Mutating a minibinder against a PD(D/E)XK endonuclease domain-containing protein

The target is a PD(D/E)XK endonuclease domain-containing protein from Pseudomonadota.

Target sequence: MTIATRPAQIVGNIGLYHACYKLSVHNWNVMPTSRNARGVDIICFSLDGARMLSMQVKTLSKRTAVPMGTNLDKIMGDFWIIVAGIALPDGPITYILLPHEVRAMTVQAKTGSYWLQHKHYATDAFKEAWGRIGSGH

Starting binder sequence: DEEEKIGKYKLTIKDDKGNKYSYTAKATLKKFLKEAEKIIKKLIKKEKGDPDDYIIDLTKGPNGNIPGLITFRDKKKSKDDYRYLVMVIRRLDK

A model of the two together, with the target as the first chain:
């Protein structure tokens, strides 16, 4: 297994830290979870503590489909963040989606596995759309 | 020590379906956390989880807030079907 690539945990960490940085720039207090799985990767809360958001982060080395497994009930959080292309020279592009959008755009292959194709998530509506999440102000 | 002084605290919980719950009381933080845990267990049981098998991650937030994430399994024992609650404890008289 070569990887032009990093181990999957390191790939995931890169995307996690990138999302945390971007959310912090938008004045959220950011709590990455310490649990290493479970689907919710980040909790954000506003400065006054009155608003709480949860995020799922998916990180891709290149601009490829997101593997969704066989059970779409695992799609969770208030927002879904896709950090794509972390291994590319131009750096990552981040896409901000809602769970219901992820569910609606995910397709099932003949093998039974679900995939969220790059052409479906990589649109102008989602690209760097941090305003969809708002500000922790 | 702040944990030993009586304060006015509010717990807010949002589940993964968007339902919100709150509880406010004057108590020491230690006592308030005990009540918060009882509420969390009731909510897990309401959602068909095991109220004795969950993980809670708490941290320090700004202005003394205590945000947290609670993760639990459905009693149907689907090992990959974790559910969650998001919470914050705010001190109102500070």
């Amino acid at each position: 297994m070569t990887i032009a690539t990093r181990p999957a945990q390191i790939v995931g960490n890169i995307g996690l830290y990138h999302a945390c940085y971007k959310l912090s720039v938008h004045n959220w207090n950011v709590m990455p979870t310490s649990r290493n799985a479970r689907g919710v990767d980040i909790i954000c809360f506003s400065l006054d503590g009155a608003r709480m958001l949860s995020m799922q982060v998916k990180t891709l080395s290149k601009r490829t489909a997101v593997p969704m497994g066989t059970n779409l009930d695992k799609i969770m959080g208030d927002f879904w963040i896709i950090v794509a292309g972390i291994a590319l020279p131009d750096g990552p592009i981040t896409y901000i989606l809602l769970p219901h959008e992820v569910r609606a755009m995910t397709v099932q292959a003949k093998t039974g596995s679900y995939w969220l194709q790059h052409k479906h998530y990589a649109t102008d509506a989602f690209k760097e759309a941090w305003g969809r999440i708002g500000s922790g102000h | 020590d702040e944990e030993e002084k009586i304060g006015k605290y509010k717990l807010t919980i949002k589940d993964d379906k968007g339902n919100k719950y709150s509880y406010t009381a004057k108590a020491t933080l230690k006592k308030f956390l005990k009540e918060a845990e009882k509420i969390i267990k009731k909510l897990i049981k309401k959602e068909k989880g095991d109220p004795d098998d969950y993980i809670i991650d708490l941290t320090k937030g700004p202005n003394g807030n205590i945000p947290g994430l609670i993760t639990f399994r459905d009693k149907k024992k689907s090992k990959d079907d974790y559910r969650y609650l998001v919470m914050v404890i705010r001190r109102l008289d500070k």

All structures and outcomes here are computed predictions, not measurements.

Problem: On binder strand 5, Y84 rests against target V40 and M76 and hydrogen-bonds to S54 and the G77 backbone, while R90 touches target G49 and A50. Y84K with R90T would impair recognition of the target. True?

Solution: True, predicted recognition is greatly impaired, and the starting design remains the parent, the best design so far. The mutant cannot be placed reliably on the target. Losing a ring that both packs and hydrogen-bonds is a plausible cause, but R90T may share the blame.

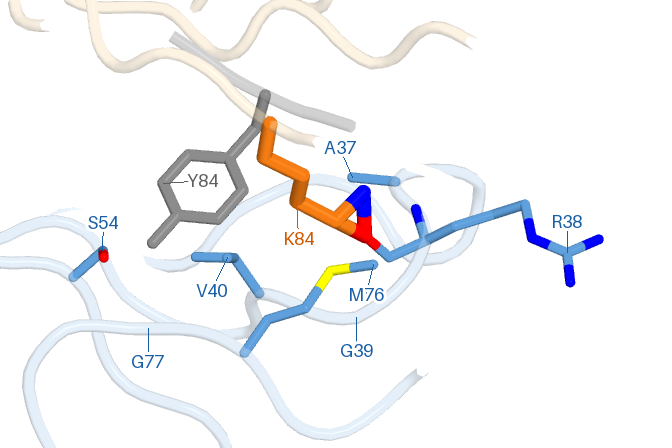
Y84K near target V40, S54, M76 and G77, with the old side chain gray, the new one orange and target residues blue. These views use one predicted model apiece and draw its polar contacts as dashes; the text goes by what most predictions agree on, which may be fewer bonds.

Problem: Binder V86, on strand 5, touches target I43 and M52. True or false: the V86I mutant would outperform the parent in binding the target.

Solution: True, it is predicted to outperform it, and becomes the parent. Isoleucine keeps those contacts and also reaches target L53 and S54. Its extra carbon probably fills spare room against this largely hydrophobic patch.

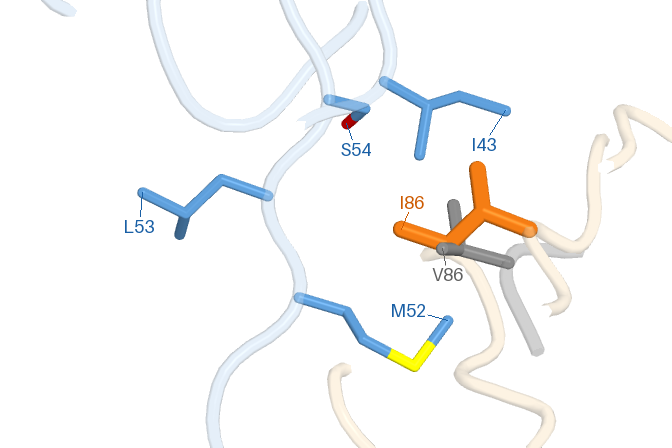
V86I with target I43, M52, L53 and S54.

Problem: Binder T12, on strand 1, lies against target M52. Can T12R be regarded as beneficial for engagement of the target?

Solution: Yes, it is modelled as beneficial and is kept. Arginine touches target G49 and A50 as well as M52, and binder R90 gains a hydrogen bond to the target L47 backbone. The long side chain seems to help by reaching the target loop.

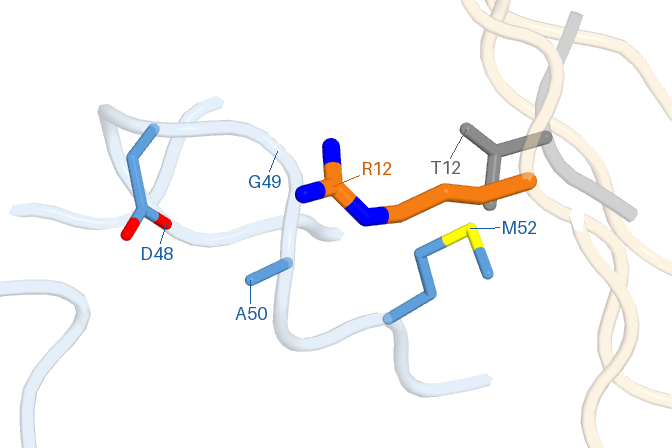
T12R with target D48, G49, A50 and M52.

Problem: Binder K14, on strand 1, touches target M52, hydrogen-bonds to its backbone and forms a salt bridge with D78. Binder P67, on strand 4, meets target M31 and F45. How does the K14M, P67V mutant compare with the parent in affinity?

Solution: It falls far short in predicted affinity and is dropped. No dependable binding arrangement emerges. Methionine cannot supply lysine's charge, which may matter, though the effect of P67V cannot be separated.

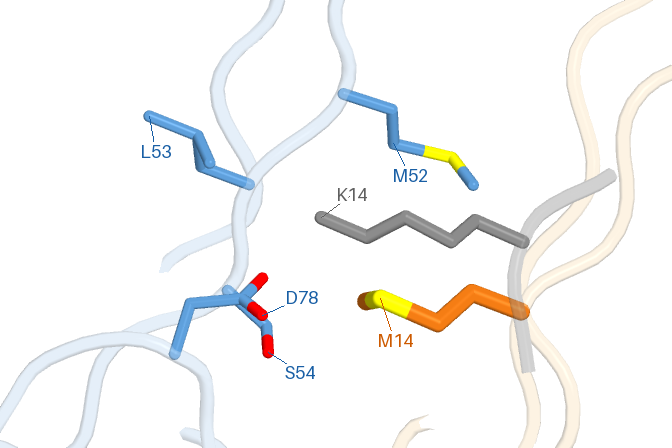
K14M with target M52, L53, S54 and D78.

Problem: Binder T71, on strand 4, touches target R38. Binder Y84 lies against target V40, S54 and M76, with hydrogen bonds to S54 and the G77 backbone. Rate T71A with Y84W: helps, hurts, or neutral?

Solution: It hurts badly in the prediction, so the parent stays. Alanine makes no lasting contact, and tryptophan covers the tyrosine's patch without its hydrogen bonds. A salt bridge from binder K77 to target D73 also disappears. Bulk may be a poor substitute for the tyrosine hydroxyl, but either mutation could be responsible.

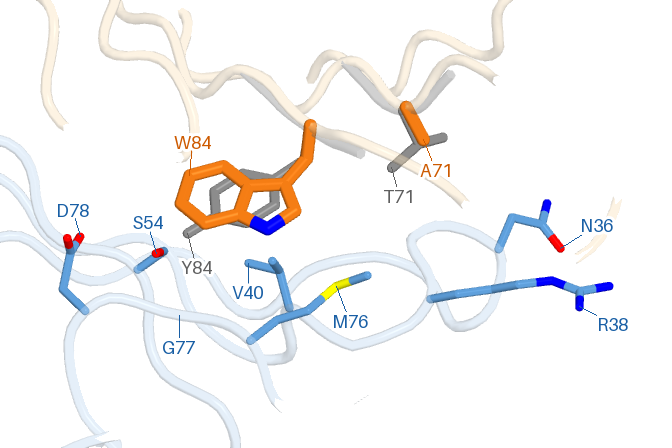
Y84W and T71A with target R38, V40, S54, M76 and G77.

Problem: Binder R12 spans target G49, A50 and M52. After R12I, does the binder hold the target more or less avidly?

Solution: Much less avidly, the model suggests, and R12 stays. Isoleucine touches only target M52, and binder R90 loses its contacts with target L47 and D48. Like the original threonine, this branched side chain is probably too short to reach the loop.

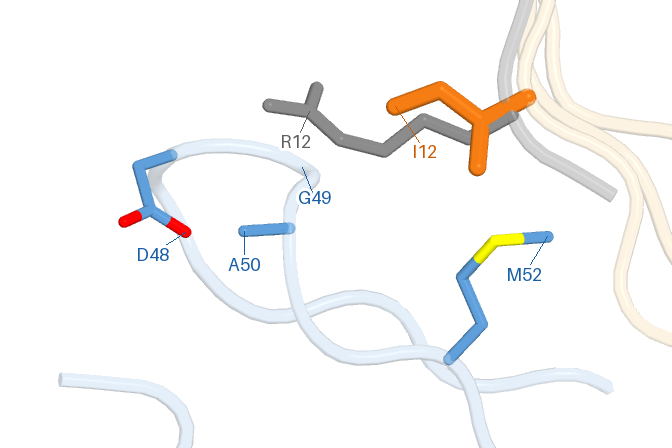
R12I with target D48, G49, A50 and M52.

Problem: Binder L69, on strand 4, nestles against target T33, V40 and I43. Binder D81, in a loop, hydrogen-bonds to target N71 and sits near the similarly charged D73. L69Y with D81Y would impair recognition. True?

Solution: True, recognition is predicted to suffer, and neither mutation is kept. Y69 gains a hydrogen bond to the target S34 backbone but loses V40, while Y81 trades its former neighbours for target R38. Leucine may fit the hydrophobic patch better, although the pair leaves the cause open.

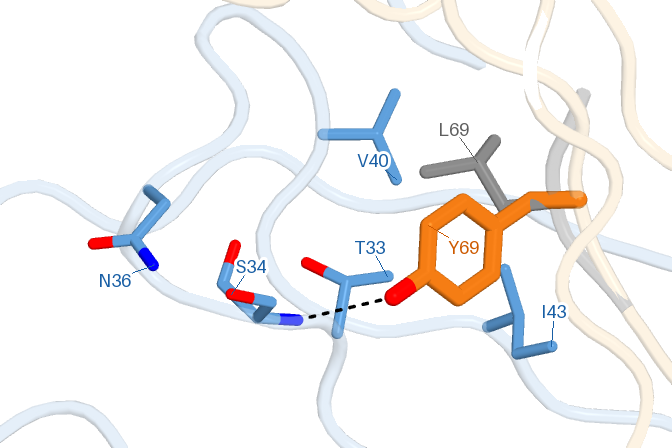
L69Y with target T33, S34, V40 and I43.

Problem: Binder P67 rests on target M31 and F45. True or false: the P67R mutant would outperform the parent in binding.

Solution: False, it is expected to underperform by a wide margin and is discarded. Arginine keeps target F45 but loses M31, and binder R12 and N65 lose their contacts with target M52 and F45, respectively. A long, charged side chain probably sits poorly on this nonpolar surface.

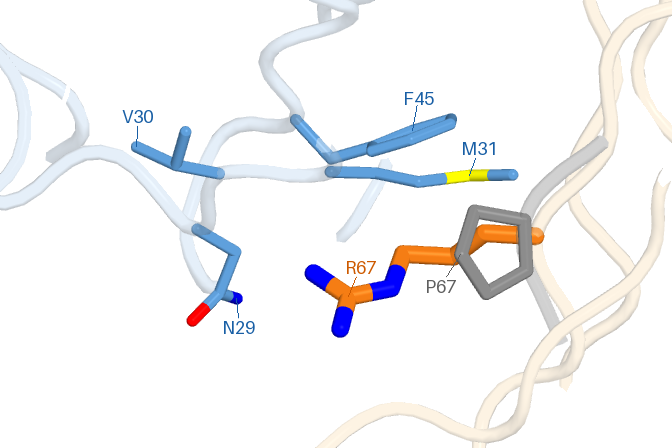
P67R with target N29, V30, M31 and F45.

Problem: Binder K14 engages target M52 and D78, and binder I86 touches target I43, M52, L53 and S54. Can K14R with I86V be regarded as beneficial?

Solution: No, the pair is computed to be strongly detrimental and is rejected. Arginine preserves the lysine's contacts, whereas valine picks up target F45 but gives up L53 and S54. Binder R12 also loses target M52, and binder L69 loses target V40. Undoing V86I likely contributes, but K14R is not thereby cleared.

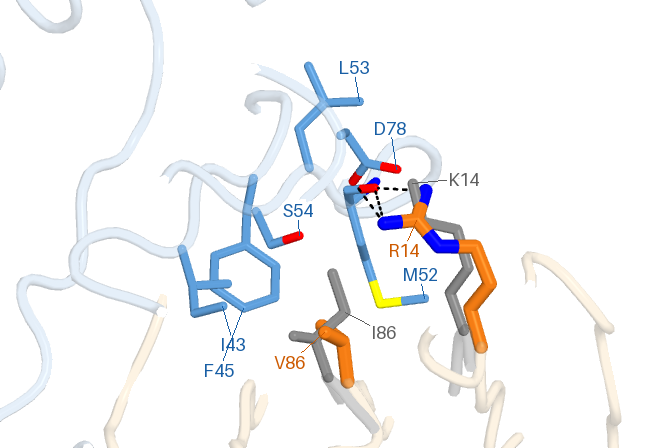
I86V and K14R with target I43, F45, M52, L53, S54 and D78.

Problem: The parent still has P67 against target M31 and F45. I would like to know how the P67A mutant compares with it in affinity.

Solution: Its predicted affinity matches the parent's closely, and proline stays. Alanine keeps only target M31, while binder D57 gains a hydrogen bond to target S34. A small nonpolar residue apparently suffices here. The salt bridge from binder K77 to target D73 is lost too, so it seems dispensable.

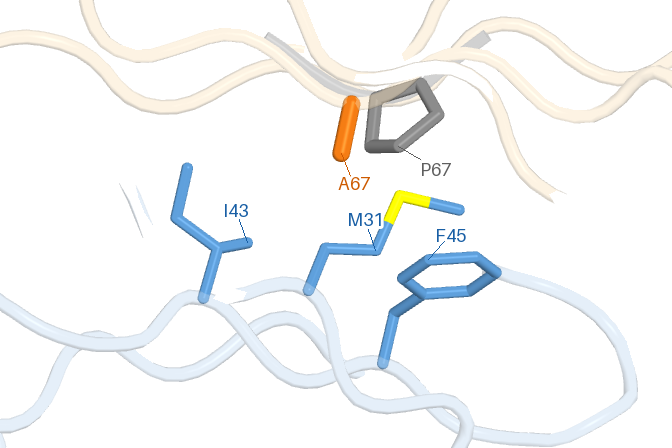
P67A with target M31, I43 and F45.

Problem: Binder R12 contacts target G49, A50 and M52, while binder I55, on strand 3, just grazes target R38. Rate R12L with I55T: helps, hurts, or neutral?

Solution: It hurts predicted binding, and the parent stands. Leucine reaches only target M52, threonine finds no stable partner, and binder R90 shifts from target L47 and D48 to G49. This resembles R12I and again suggests that reach matters, though I55T may contribute.

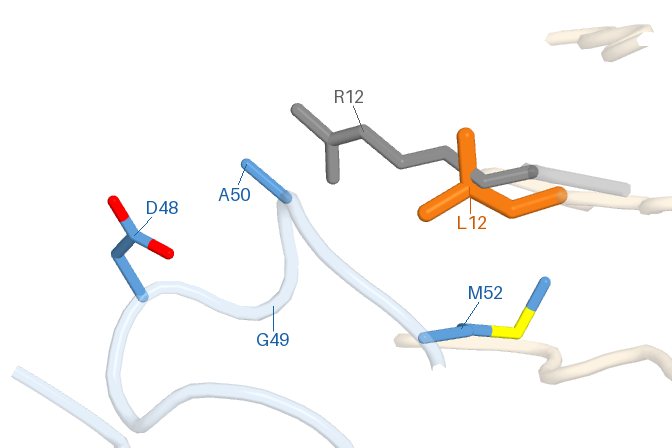
R12L with target D48, G49, A50 and M52.

Problem: In the binder's loops, T59 touches target M31, and D81 hydrogen-bonds to target N71 beside the acidic D73. After T59G and D81S, is the target bound more or less avidly?

Solution: More avidly, by prediction, and this mutant becomes the parent. Both new residues only brush the target, but binder S78 now hydrogen-bonds to target N71, and binder K77 leans on target D73. Relief of charge repulsion is a likely reason, and glycine's flexibility may help too. Neither mutation is tested alone.

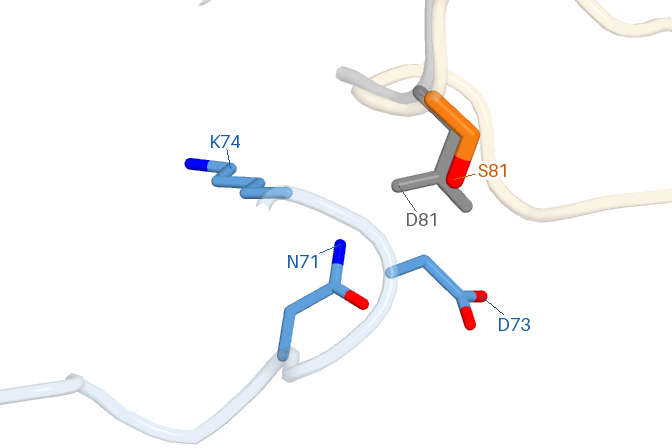
D81S with target N71, D73 and K74.

Problem: Binder G61, in a loop, scarcely reaches target F45, and binder V88, on strand 5, touches target F45 and M52. G61L with V88Q would impair recognition. True?

Solution: Not true; predicted recognition improves, and both mutations are carried forward. Leucine settles against target N29 and F45, taking over from binder P62. Glutamine keeps target F45 and hydrogen-bonds to the G49 backbone, as binder R12 now also does. The gain could come from the new packing, the polar contacts or both.

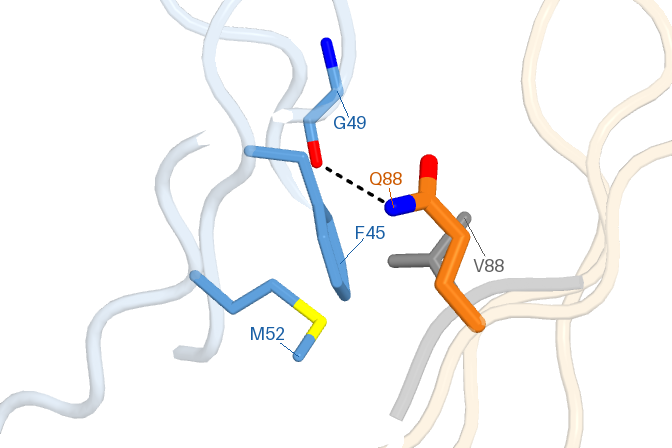
V88Q with target F45, G49 and M52.

Problem: In this parent, binder I55 lies against target R38. True or false: the I55D mutant would outperform the parent in binding.

Solution: False, the two are predicted to tie, and isoleucine stays. Aspartate forms a salt bridge with target R38, but this may only repay the lost packing and the cost of stripping water from the charges.

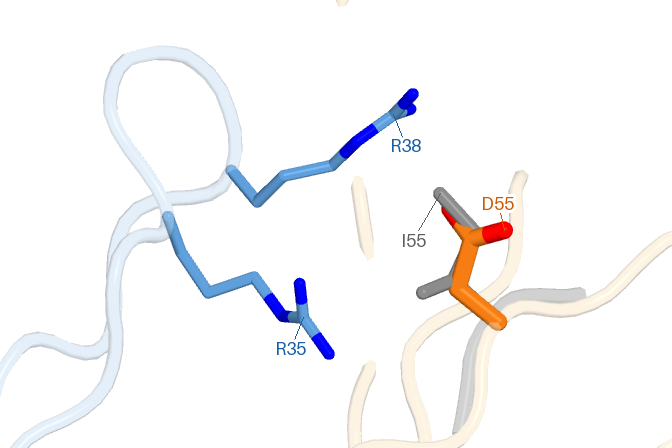
I55D with target R35 and R38.

Problem: Binder loop residues P62 and D80 make glancing contact with target N29 and K74, respectively. Can P62N with D80G be regarded as beneficial?

Solution: No, the pair is modelled as detrimental and is dropped. Asparagine touches and hydrogen-bonds to target N29, but binder L61 loses target N29 and F45. Binder G80 still only grazes target K74. Proline may hold the loop so that L61 can pack, although D80G could also matter.

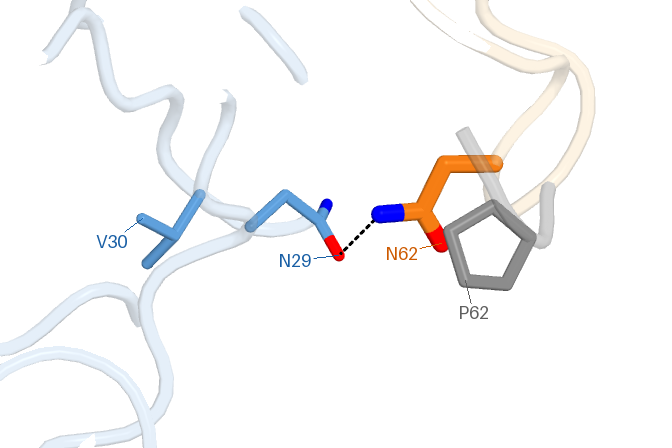
P62N with target N29 and V30.

Problem: On binder strand 3, I55 touches target R38, and D57 hydrogen-bonds to target S34. How does the I55D, D57I mutant compare with the parent in affinity?

Solution: It matches the parent closely in computed affinity and is not adopted. D55 forms salt bridges with target R35 and R38, while I57 exchanges the hydrogen bond for contact with target M31 and R35. Gains and losses may cancel, but the contacts alone do not explain the tie.

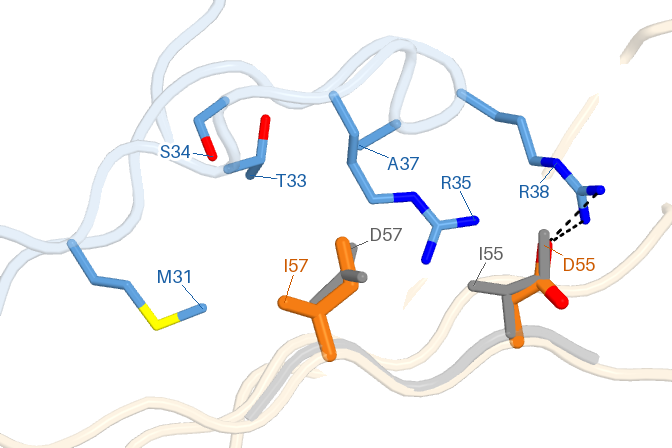
D57I and I55D with target M31, S34, R35 and R38.

The best design overall carries T12R, T59G, G61L, D81S, V86I and V88Q. It is predicted to bind far better than the start, with a confidently modelled interface.

Final binder sequence: DEEEKIGKYKLRIKDDKGNKYSYTAKATLKKFLKEAEKIIKKLIKKEKGDPDDYIIDLGKLPNGNIPGLITFRDKKKSKDSYRYLIMQIRRLDK

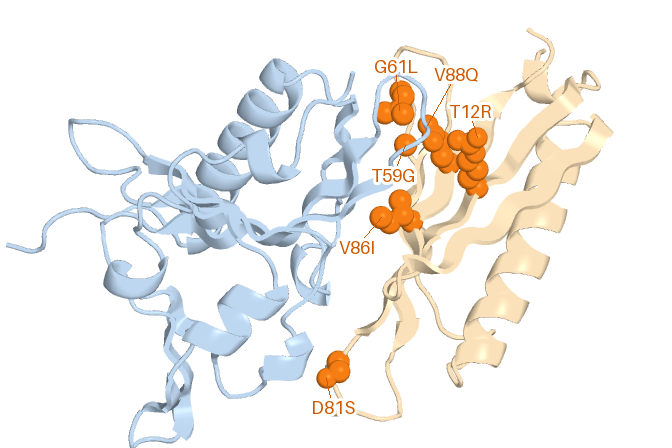
The whole final complex, with the target pale blue, the binder pale orange and side chains that differ from the start as orange spheres.

The predictions favor close hydrophobic packing across target M31, V40, I43, F45 and M52. On the binder, that means isoleucine over valine at 86 and a compact nonpolar residue, proline or alanine, at 67. At 12 they favor arginine, which reaches the target loop around G49.

Evidence from paired mutations is less direct. It supports keeping binder L69, the hydrogen-bonding ring of Y84, and K14 opposite target D78. It also favors binder L61 beside P62, Q88 facing the target backbone, and G59 together with a small, uncharged S81 near target D73.

The predictions argue against shorter branched residues at binder position 12, arginine at 67 and, more tentatively, replacing Y84, K14 or L69. Salt bridges from binder position 55 to target R35 and R38 are tolerated but bring no predicted gain, and a new hydrogen bond seems of little use when existing packing is lost with it.